Scientist: Which surface of the target does this nanobody cover?

Colleague: It covers a strand and the helices and loops around it, where hydrophobic side chains lie among charged ones. The target is the MTTase N-terminal domain of tRNA-2-methylthio-N(6)-dimethylallyladenosine synthase from Chlorobium luteolum. All the structures and outcomes we discuss are computed, not measured.

Scientist: Here is the target sequence: RRFYIQTFGCQMNEADSGIIARVLLDAGFRRADTEQDADVVLLNTCAVRENAVEKIAHLLEHLKGAKKRRKTLQVGVLGCVPQHQREEMFSRFPAIDFIAGPDSYRRLPSLIDDAAS

And here is the starting nanobody: QVQLQESGGGLVQAGGSLRLSCTTSGRTFSIEALSWFRQAPGEEREFVGAILWDDDEEYYADSVKGRFTISRDNAKNTFYLQMNSLKTEDTAVYYCAAIGHDTEGNGYYIKYWGQGTQVTVSS

Predicted starting complex, target first:
């Protein structure tokens, strides 16, 4: 399976991006060149500001349409998302399959499998 | 693995009512919220409403406020969508979705989907 990482709201720490990519590569995933080529799209919201939800919203609406055409497409939101914001995101955006914080990045392959079932 | 199954769909006249059920089963899982979504033919899936586990706070889409109500029966592991004053625009496949996490896990949350139940509102 191929993954694509999109960063929002702040300059992403290369160590976090490297950890995420390494975990997925070690589990047999491969990089996609674009989100259109991905089986898993990860939206990295590290250090999310209040209006970052609106920046993510446009891509999530696009991915909702993409999931209609690509039924195996998985979409995850990564970062330290507070409970209220997390609940809002799940309720507003049917495209989101999972939300994961940094402590769960090493478990991403199993999370993606759980979300797909 | 969490399983969700919707039931209670069917054909109903405009102005009528239906109650949908969503039964959860499977391994022990800490549910944080349950949501209802719907998808009309040729349209994208849209949010209908949600109930949060810890404080029973309810959220509804503007198009259904005052007509639809979510409730739960913890003894039966079942959630309900009461739909009143139905309109032809409410015709769709209705899906429940649960948001939860592994009782052993930390820092991640997964949305689980049911298979859907058809609601058809005739004029």
């Amino acid at each position: 399976r191929r993954f694509y990482i999109q960063t929002f709201g702040c300059q992403m720490n290369e160590a976090d991006s490297g950890i995420i990519a390494r975990v997925l590569l070690d589990a047999g995933f491969r990089r996609a060149d674009t989100e259109q080529d991905a089986d898993v799209v990860l939206l990295n919201t590290c250090a999310v500001r209040e209006n970052a939800v609106e920046k993510i919203a446009h891509l999530l609406e696009h991915l909702k349409g993409a999931k209609k055409r690509r039924k195996t497409l998985q979409v995850g939101v990564l970062g330290c998302v507070p409970q209220h914001q997390r609940e809002e995101m799940f309720s507003r955006f049917p495209a989101i399959d999972f939300i994961a914080g940094p402590d769960s990045y090493r478990r991403l392959p199993s999370l993606i499998d759980d979300a797909a079932s | 693995q969490v399983q969700l199954q919707e039931s209670g769909g069917g054909l109903v006249q405009a102005g009528g009512s239906l109650r949908l059920s969503c039964t959860t089963s499977g391994r022990t899982f800490s549910i944080e919220a349950l949501s209802w979504f719907r998808q009309a033919p040729g349209e994208e899936r849209e949010f209908v409403g949600a109930i949060l586990w810890d404080d029973d706070e309810e959220y509804y889409a503007d198009s259904v406020k005052g007509r639809f109500t979510i409730s739960r029966d913890n003894a039966k592991n079942t959630f309900y969508l009461q739909m009143n004053s139905l309109k032809t625009e409410d015709t769709a496949v209705y899906y429940c979705a649960a948001i939860g996490h592994d009782t052993e896990g930390n820092g991640y949350y997964i949305k689980y989907w049911g298979q859907g139940t058809q609601v058809t509102v005739s004029s």

With each chain numbered sequentially, not by an antibody scheme, how do they meet?

Colleague: The binder's CDR3 runs alongside the target strand, with Gly107, Tyr109 and Lys111 making backbone hydrogen bonds to target Gly101, Ile99 and Asp97, respectively. Glu32 in CDR1 forms a salt bridge with target Arg86. From the binder's framework, Phe37 and Trp113 rest on target Pro94, Phe47 meets target Ser91, and Glu44 pairs with target Lys64. This design is our initial reference, and each variant is built on and compared with the best design so far.

Scientist: What happens with Tyr108 to Thr in CDR3?

Colleague: It is disfavored by the calculation. The tyrosine lies against target Ala100, Ser104 and Leu111, and with threonine the binder has no reliable predicted placement. A short side chain probably cannot cover that patch as the ring does.

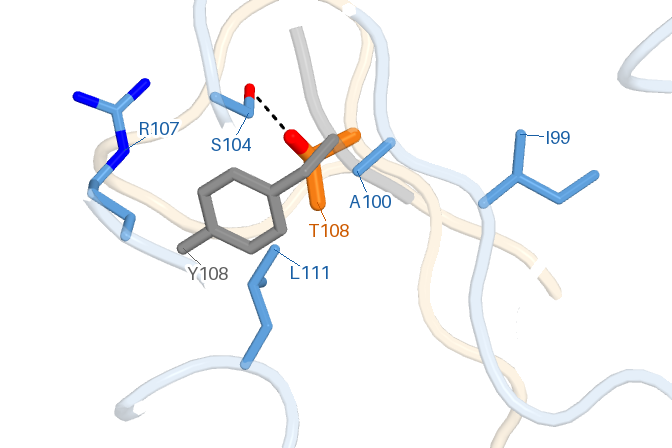
Binder Tyr108 to Thr near target Ala100, Ser104 and Leu111, with the old side chain gray, the new one orange and target residues blue. Dashes in these pictures mark polar contacts in a single prediction; some don't hold up in repeat predictions, and the text doesn't count them.

Scientist: And Ile99 to Met with Lys111 to Tyr, both in CDR3?

Colleague: That pair underperforms in silico. Both original side chains touch target Phe90, and the lysine also hydrogen-bonds to the backbone of target Phe90, Phe93 and Ile96. The variant's position is too uncertain to read new contacts, and neither mutation can be blamed alone.

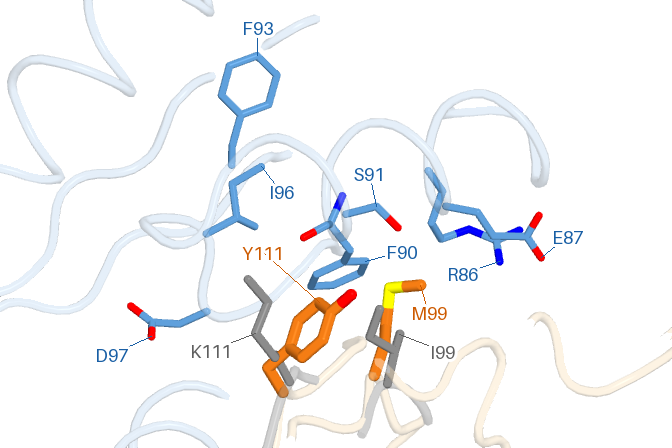
Binder Ile99 to Met and Lys111 to Tyr, overlaid on the reference pose near target Glu87, Phe90 and Ile96.

Scientist: How about Tyr109 to Ile in the same loop?

Colleague: It is computed to be unfavorable. Besides its backbone pairing, the tyrosine leans on target Arg86 and Phe90. No dependable complex emerges with isoleucine, which may lack the reach and flat face to cover those residues.

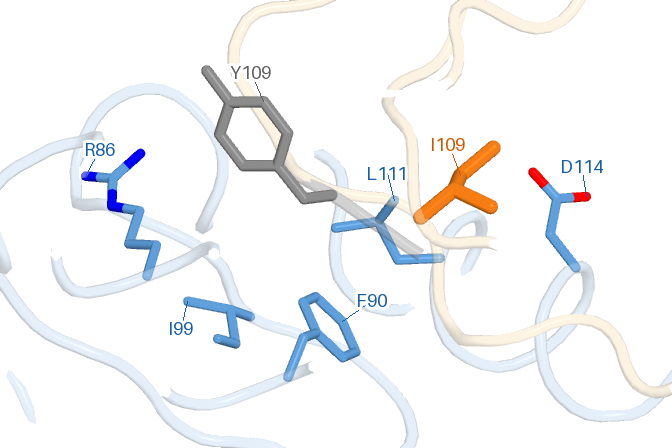
Binder Tyr109 to Ile beside target Arg86, Phe90 and Ile99.

Scientist: What about Gly107 to Trp together with Tyr108 to Trp?

Colleague: The calculation disfavors them. The glycine's backbone bonds to target Gly101 and Ser104, next to the patch under binder Tyr108. Adjacent indole rings might crowd this close approach, though there is no trustworthy pose to confirm it.

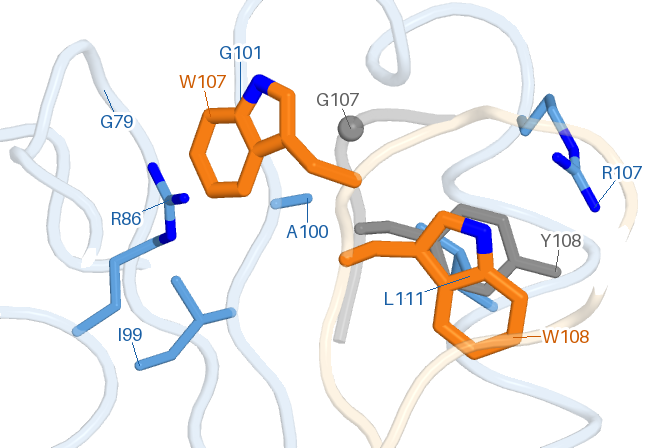
Binder Gly107 to Trp and Tyr108 to Trp near target Ala100, Gly101 and Leu111.

Scientist: Suppose we combine Leu52 to Arg in CDR2 with Lys111 to Trp.

Colleague: The variant underperforms in silico. In the reference, the leucine touches target Glu87 and the lysine bonds to the target backbone around Phe90. Tryptophan may fit poorly in the lysine's place, but the binder cannot be placed with confidence and the mutations are not separated.

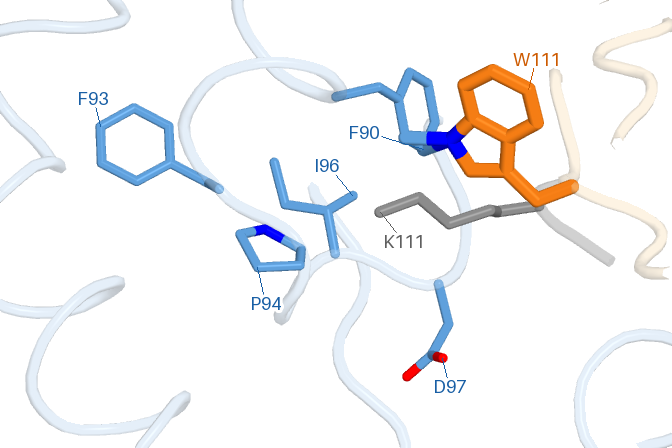
Binder Lys111 to Trp beside target Phe90, Pro94 and Asp97.

Scientist: What do Gly107 to Asp and Lys111 to Leu do?

Colleague: They are strongly favored by the calculation, and this variant becomes the reference. Binder Asp107 keeps the backbone bond to target Gly101, fits against Gly101 and Asp103, and hydrogen-bonds to Ser104 and the backbone of Asp103 and Ser104. Those last residues lie near the start of a helix, where exposed amides often suit a carboxylate, which may outweigh repulsion from target Asp103. Binder Leu111 gives up the lysine's hydrogen bonds but stays against target Phe90. The credit belongs to the pair.

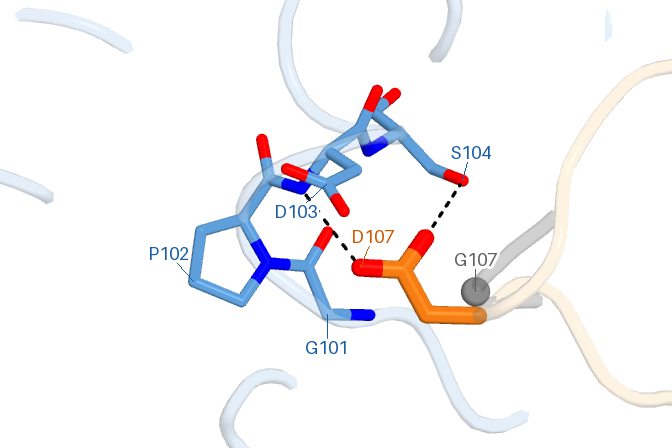
Binder Gly107 to Asp with target Gly101, Pro102, Asp103 and Ser104.

Scientist: In CDR2, how do Leu52 to Gln and Tyr59 to Thr fare?

Colleague: They are computed to be about neutral, so the reference stays. The leucine touches target His84 and Glu87, whereas glutamine contacts Glu87 and hydrogen-bonds to it. Threonine loses the tyrosine's hydrogen bond to target His84, so gain and loss may cancel.

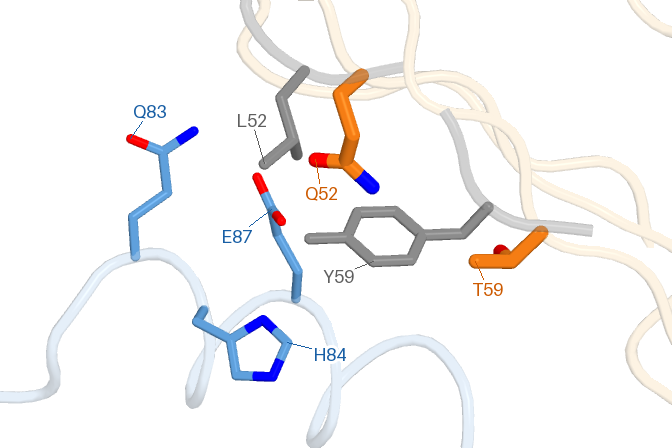
Binder Leu52 to Gln and Tyr59 to Thr near target Gln83, His84 and Glu87.

Scientist: What about Tyr109 to Trp in CDR3?

Colleague: It underperforms in silico by a wide margin. The tyrosine sits against target Arg86 and Ile99 while pairing with the Ile99 backbone. The tryptophan variant has no convincing docked arrangement, so the contacts cannot tell us why.

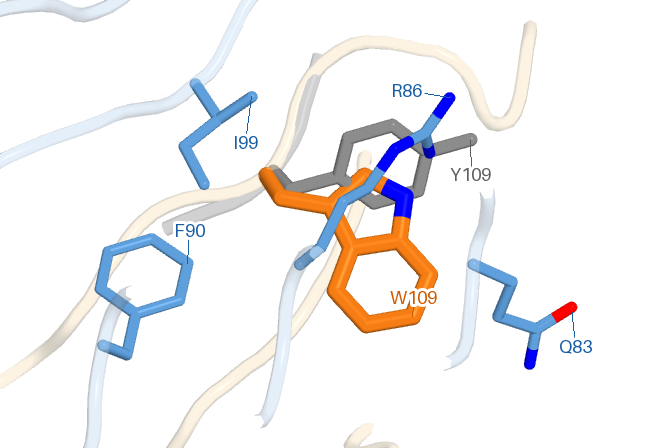
Binder Tyr109 to Trp among target Gln83, Arg86, Phe90 and Ile99.

Scientist: And Glu57 to Tyr in CDR2 with Asp107 to Trp?

Colleague: That is computed to be highly unfavorable. Binder Glu57 only grazes target His84, while Asp107 holds the hydrogen-bond network around target Ser104. Losing that network seems the likelier cause, although the mutations come together and the new pose is unresolved.

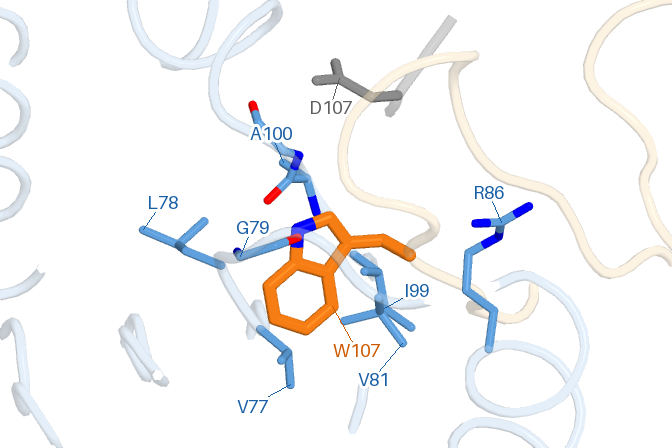
Binder Asp107 to Trp, overlaid on the reference pose near target Gly79, Ala100 and Gly101.

Scientist: What if Tyr109 to Trp comes with Leu111 to Ala?

Colleague: The variant is about level with the reference in silico and is not kept. Binder Trp109 lies against target Arg86, Glu87 and Phe90 and retains the backbone pairing. Binder Ala111 still touches Phe90 and makes a backbone bond to target Asp97, while the binder's Glu32 salt bridge is lost. Since tryptophan alone fares so poorly, the smaller neighbor may help accommodate it.

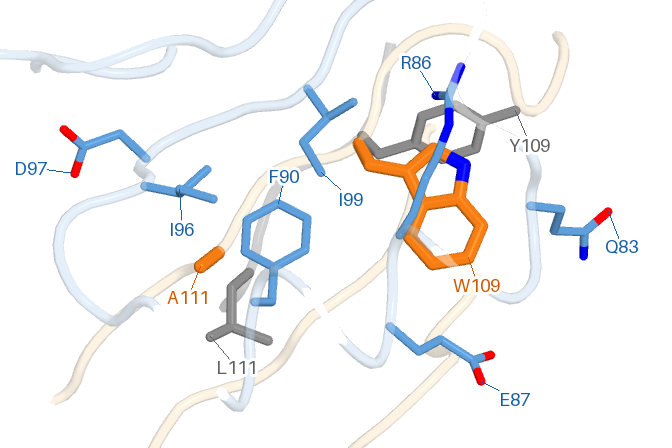
Binder Tyr109 to Trp and Leu111 to Ala near target Arg86, Phe90 and Asp97.

Scientist: How about Ala33 to Leu in CDR1 with Glu57 to Leu in CDR2?

Colleague: The calculation strongly disfavors the pair. The alanine just brushes target Glu87, as the glutamate does target His84, and the variant has no reliable placement. Hydrophobic side chains may suit this polar face poorly, but such faint contacts do not explain so large a drop.

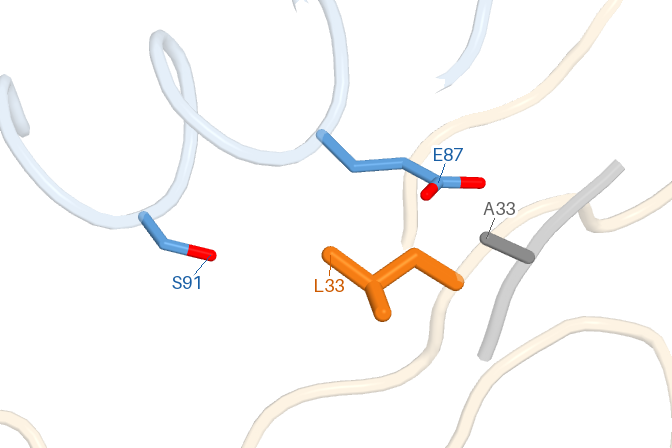
Binder Ala33 to Leu near target Glu87 and Ser91.

Scientist: What comes of Leu52 to Arg with Tyr109 to Trp?

Colleague: This variant outperforms the reference in silico and replaces it. Binder Arg52 trades the leucine's contacts with target His84 and Glu87 for a salt bridge to Glu87, a natural match of charges. Binder Trp109 keeps the tyrosine's contacts with target Arg86 and Ile99, including the backbone bond. Tryptophan alone is strongly disfavored on the same background, so arginine makes the difference, perhaps by steadying a pose that accepts the larger ring.

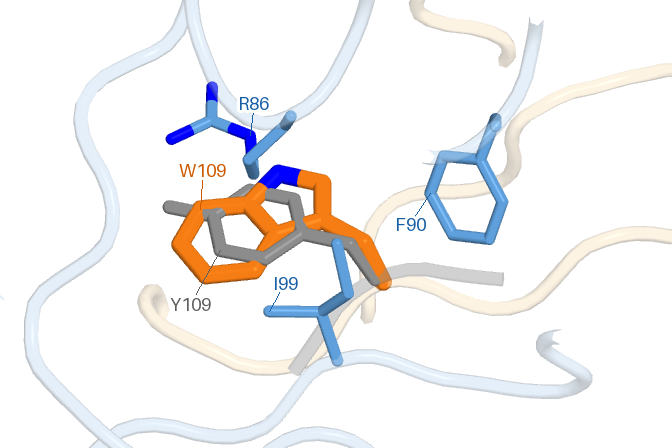
Binder Tyr109 to Trp beside target Arg86, Phe90 and Ile99.

Scientist: And the binder's Leu111 to Trp?

Colleague: It is strongly disfavored by the calculation. Leucine nestles against target Phe90 and Pro94 and makes a backbone bond to Asp97. Of these, tryptophan keeps only the Phe90 contact, suggesting that its bulk pushes this end of CDR3 out of position.

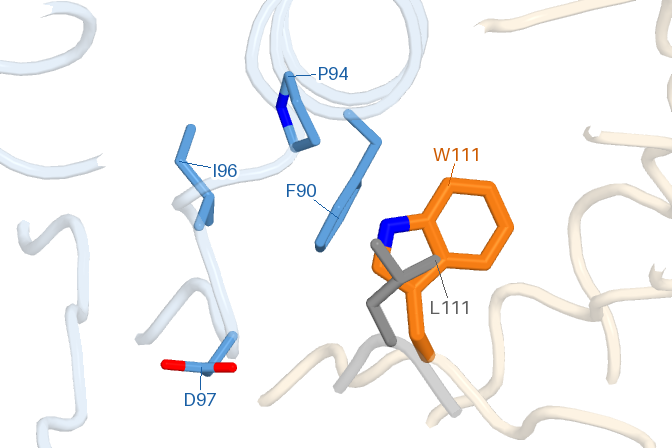
Binder Leu111 to Trp with target Phe90, Pro94, Ile96 and Asp97.

Scientist: What does Asn106 to Ala do in CDR3?

Colleague: It is computed to be favorable and joins the reference. The asparagine has no persistent target contact at this stage, and alanine only skims target Arg107. The contacts do not explain the gain, which might come from the loop's conformation.

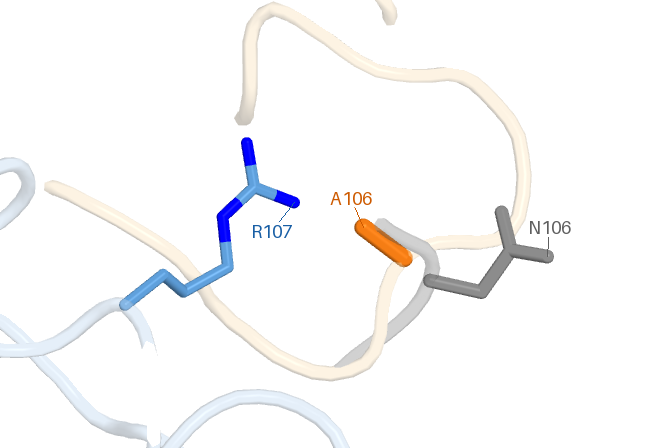
Binder Asn106 to Ala near target Arg107.

Scientist: And Glu58 to Thr in CDR2?

Colleague: The calculation shows essentially no change, and the reference stands. Neither side chain has a lasting contact with the target, which plausibly explains why removing the charge matters so little.

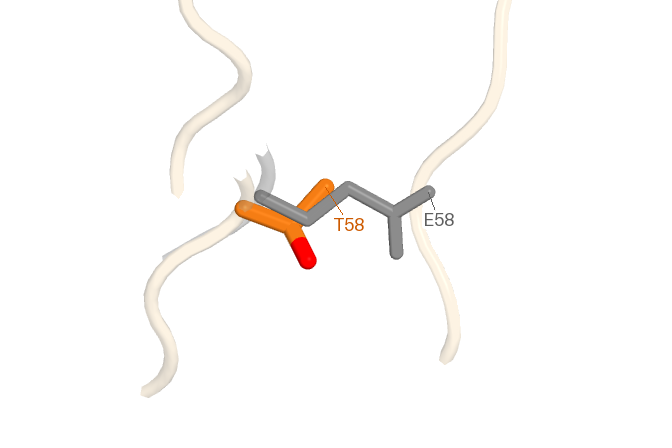
Binder Glu58 to Thr, with no target residue close enough to draw.

Scientist: How does the binder's Leu111 to Met compare?

Colleague: It performs about equally in silico, so leucine stays. Methionine preserves the contact with target Phe90 and the backbone bond to Asp97, though not the contact with Pro94. A flexible hydrophobic side chain of similar size seems to do much the same job.

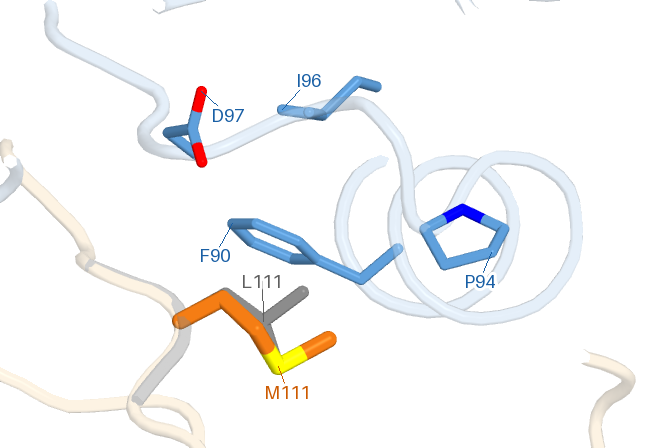
Binder Leu111 to Met beside target Phe90, Pro94 and Asp97.

Scientist: What about His101 to Arg and Asp102 to Glu in CDR3?

Colleague: Together they are favored by the calculation and are carried into the reference. Neither histidine nor arginine engages the target steadily, and glutamate remains near the like charge of target Asp114, as aspartate does. The contacts offer no explanation and do not single out either mutation.

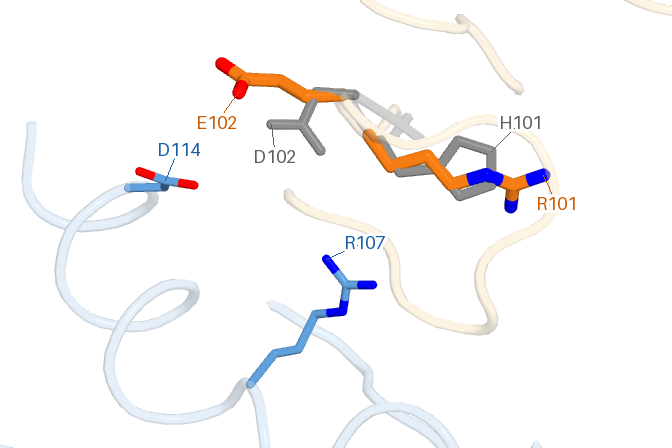
Binder His101 to Arg and Asp102 to Glu near target Arg107 and Asp114.

Scientist: And Thr103 to Glu with Leu111 to Phe, in that same loop?

Colleague: The pair is computed to be roughly neutral and is not adopted. Glutamate turns a marginal contact with target Arg107 into a salt bridge. Phenylalanine keeps the backbone bond to target Asp97 and spreads across Met89, Phe90, Ile96, Asp97 and Ile99, while binder Trp109 loses touch with Phe90. That loss, or the cost of stripping water from the charges, may offset the added contacts.

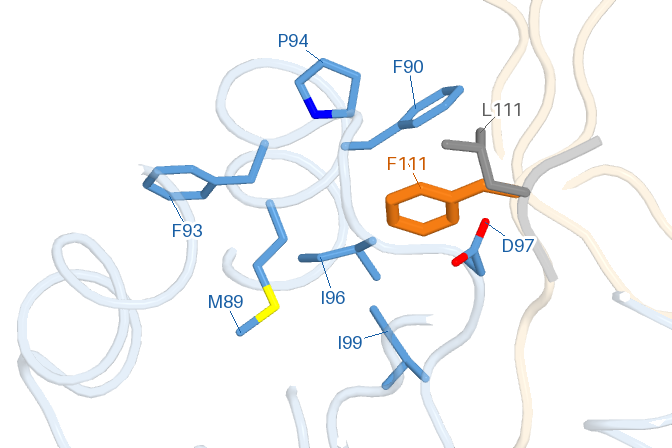
Binder Leu111 to Phe among target Met89, Phe90, Ile96, Asp97 and Ile99.

Scientist: What about Ser30 to Gly in CDR1 with Thr103 to Pro?

Colleague: The variant underperforms in silico. Binder position 30 makes no stable target contact either way, and proline lightly touches target Leu111 as well as the Arg107 that threonine grazes. Binder Tyr108 loses its contacts with target Ser104 and Arg107 and gains one with Phe98. Proline may reshape CDR3, or glycine may loosen CDR1.

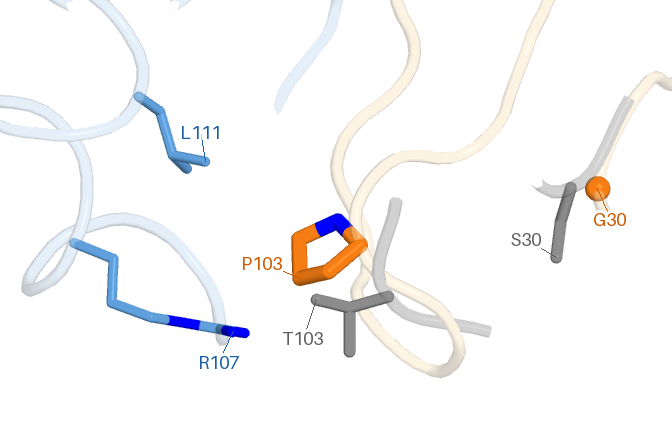
Binder Ser30 to Gly and Thr103 to Pro, shown with target Arg107 and Leu111.

Scientist: Which design comes out best overall?

Colleague: The current reference, which is strongly favored over the start by the calculation and has a confidently predicted interface. It carries Leu52 to Arg, His101 to Arg, Asp102 to Glu, Asn106 to Ala, Gly107 to Asp, Tyr109 to Trp and Lys111 to Leu.

Its sequence is: QVQLQESGGGLVQAGGSLRLSCTTSGRTFSIEALSWFRQAPGEEREFVGAIRWDDDEEYYADSVKGRFTISRDNAKNTFYLQMNSLKTEDTAVYYCAAIGRETEGADYWILYWGQGTQVTVSS

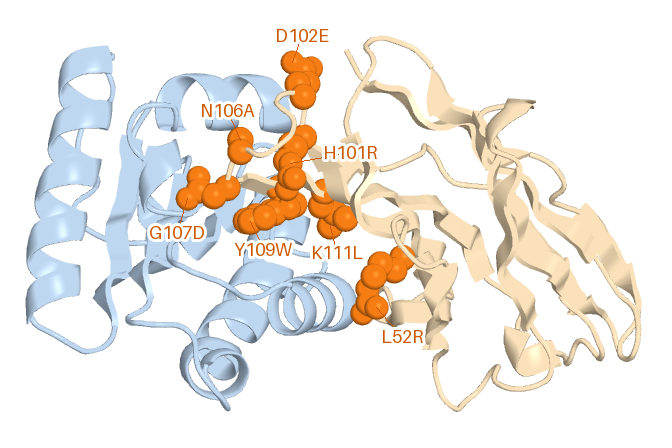
The whole final complex, with the target pale blue, the binder pale orange and side chains that differ from the start as orange spheres.

Scientist: So what does this target want from a binder?

Colleague: The predictions favor a CDR3 whose backbone pairs with target Asp97, Ile99 and Gly101. Along it, they favor aspartate at binder position 107 to bond around target Ser104, a gain seen together with leucine at binder position 111 against target Phe90. Methionine serves as well as that leucine, and alanine or phenylalanine is tolerated alongside another mutation. Binder Tyr108 covers target Ala100 and Leu111, and position 109 suits an aromatic ring against target Arg86. Tryptophan there depends on context and comes out ahead only with binder Arg52, which pairs with target Glu87.

Around that core, the best design retains framework aromatics on target Ser91 and Pro94 and salt bridges to target Lys64 and Arg86. Binder Ala106 and the Arg101 and Glu102 pair are also favored, for unclear reasons. The predictions argue against threonine at binder position 108, isoleucine at 109 and tryptophan at 111. On the less certain evidence of paired mutations, they also discourage tryptophan at 107, leucines at 33 and 57, and glycine at 30 with proline at 103.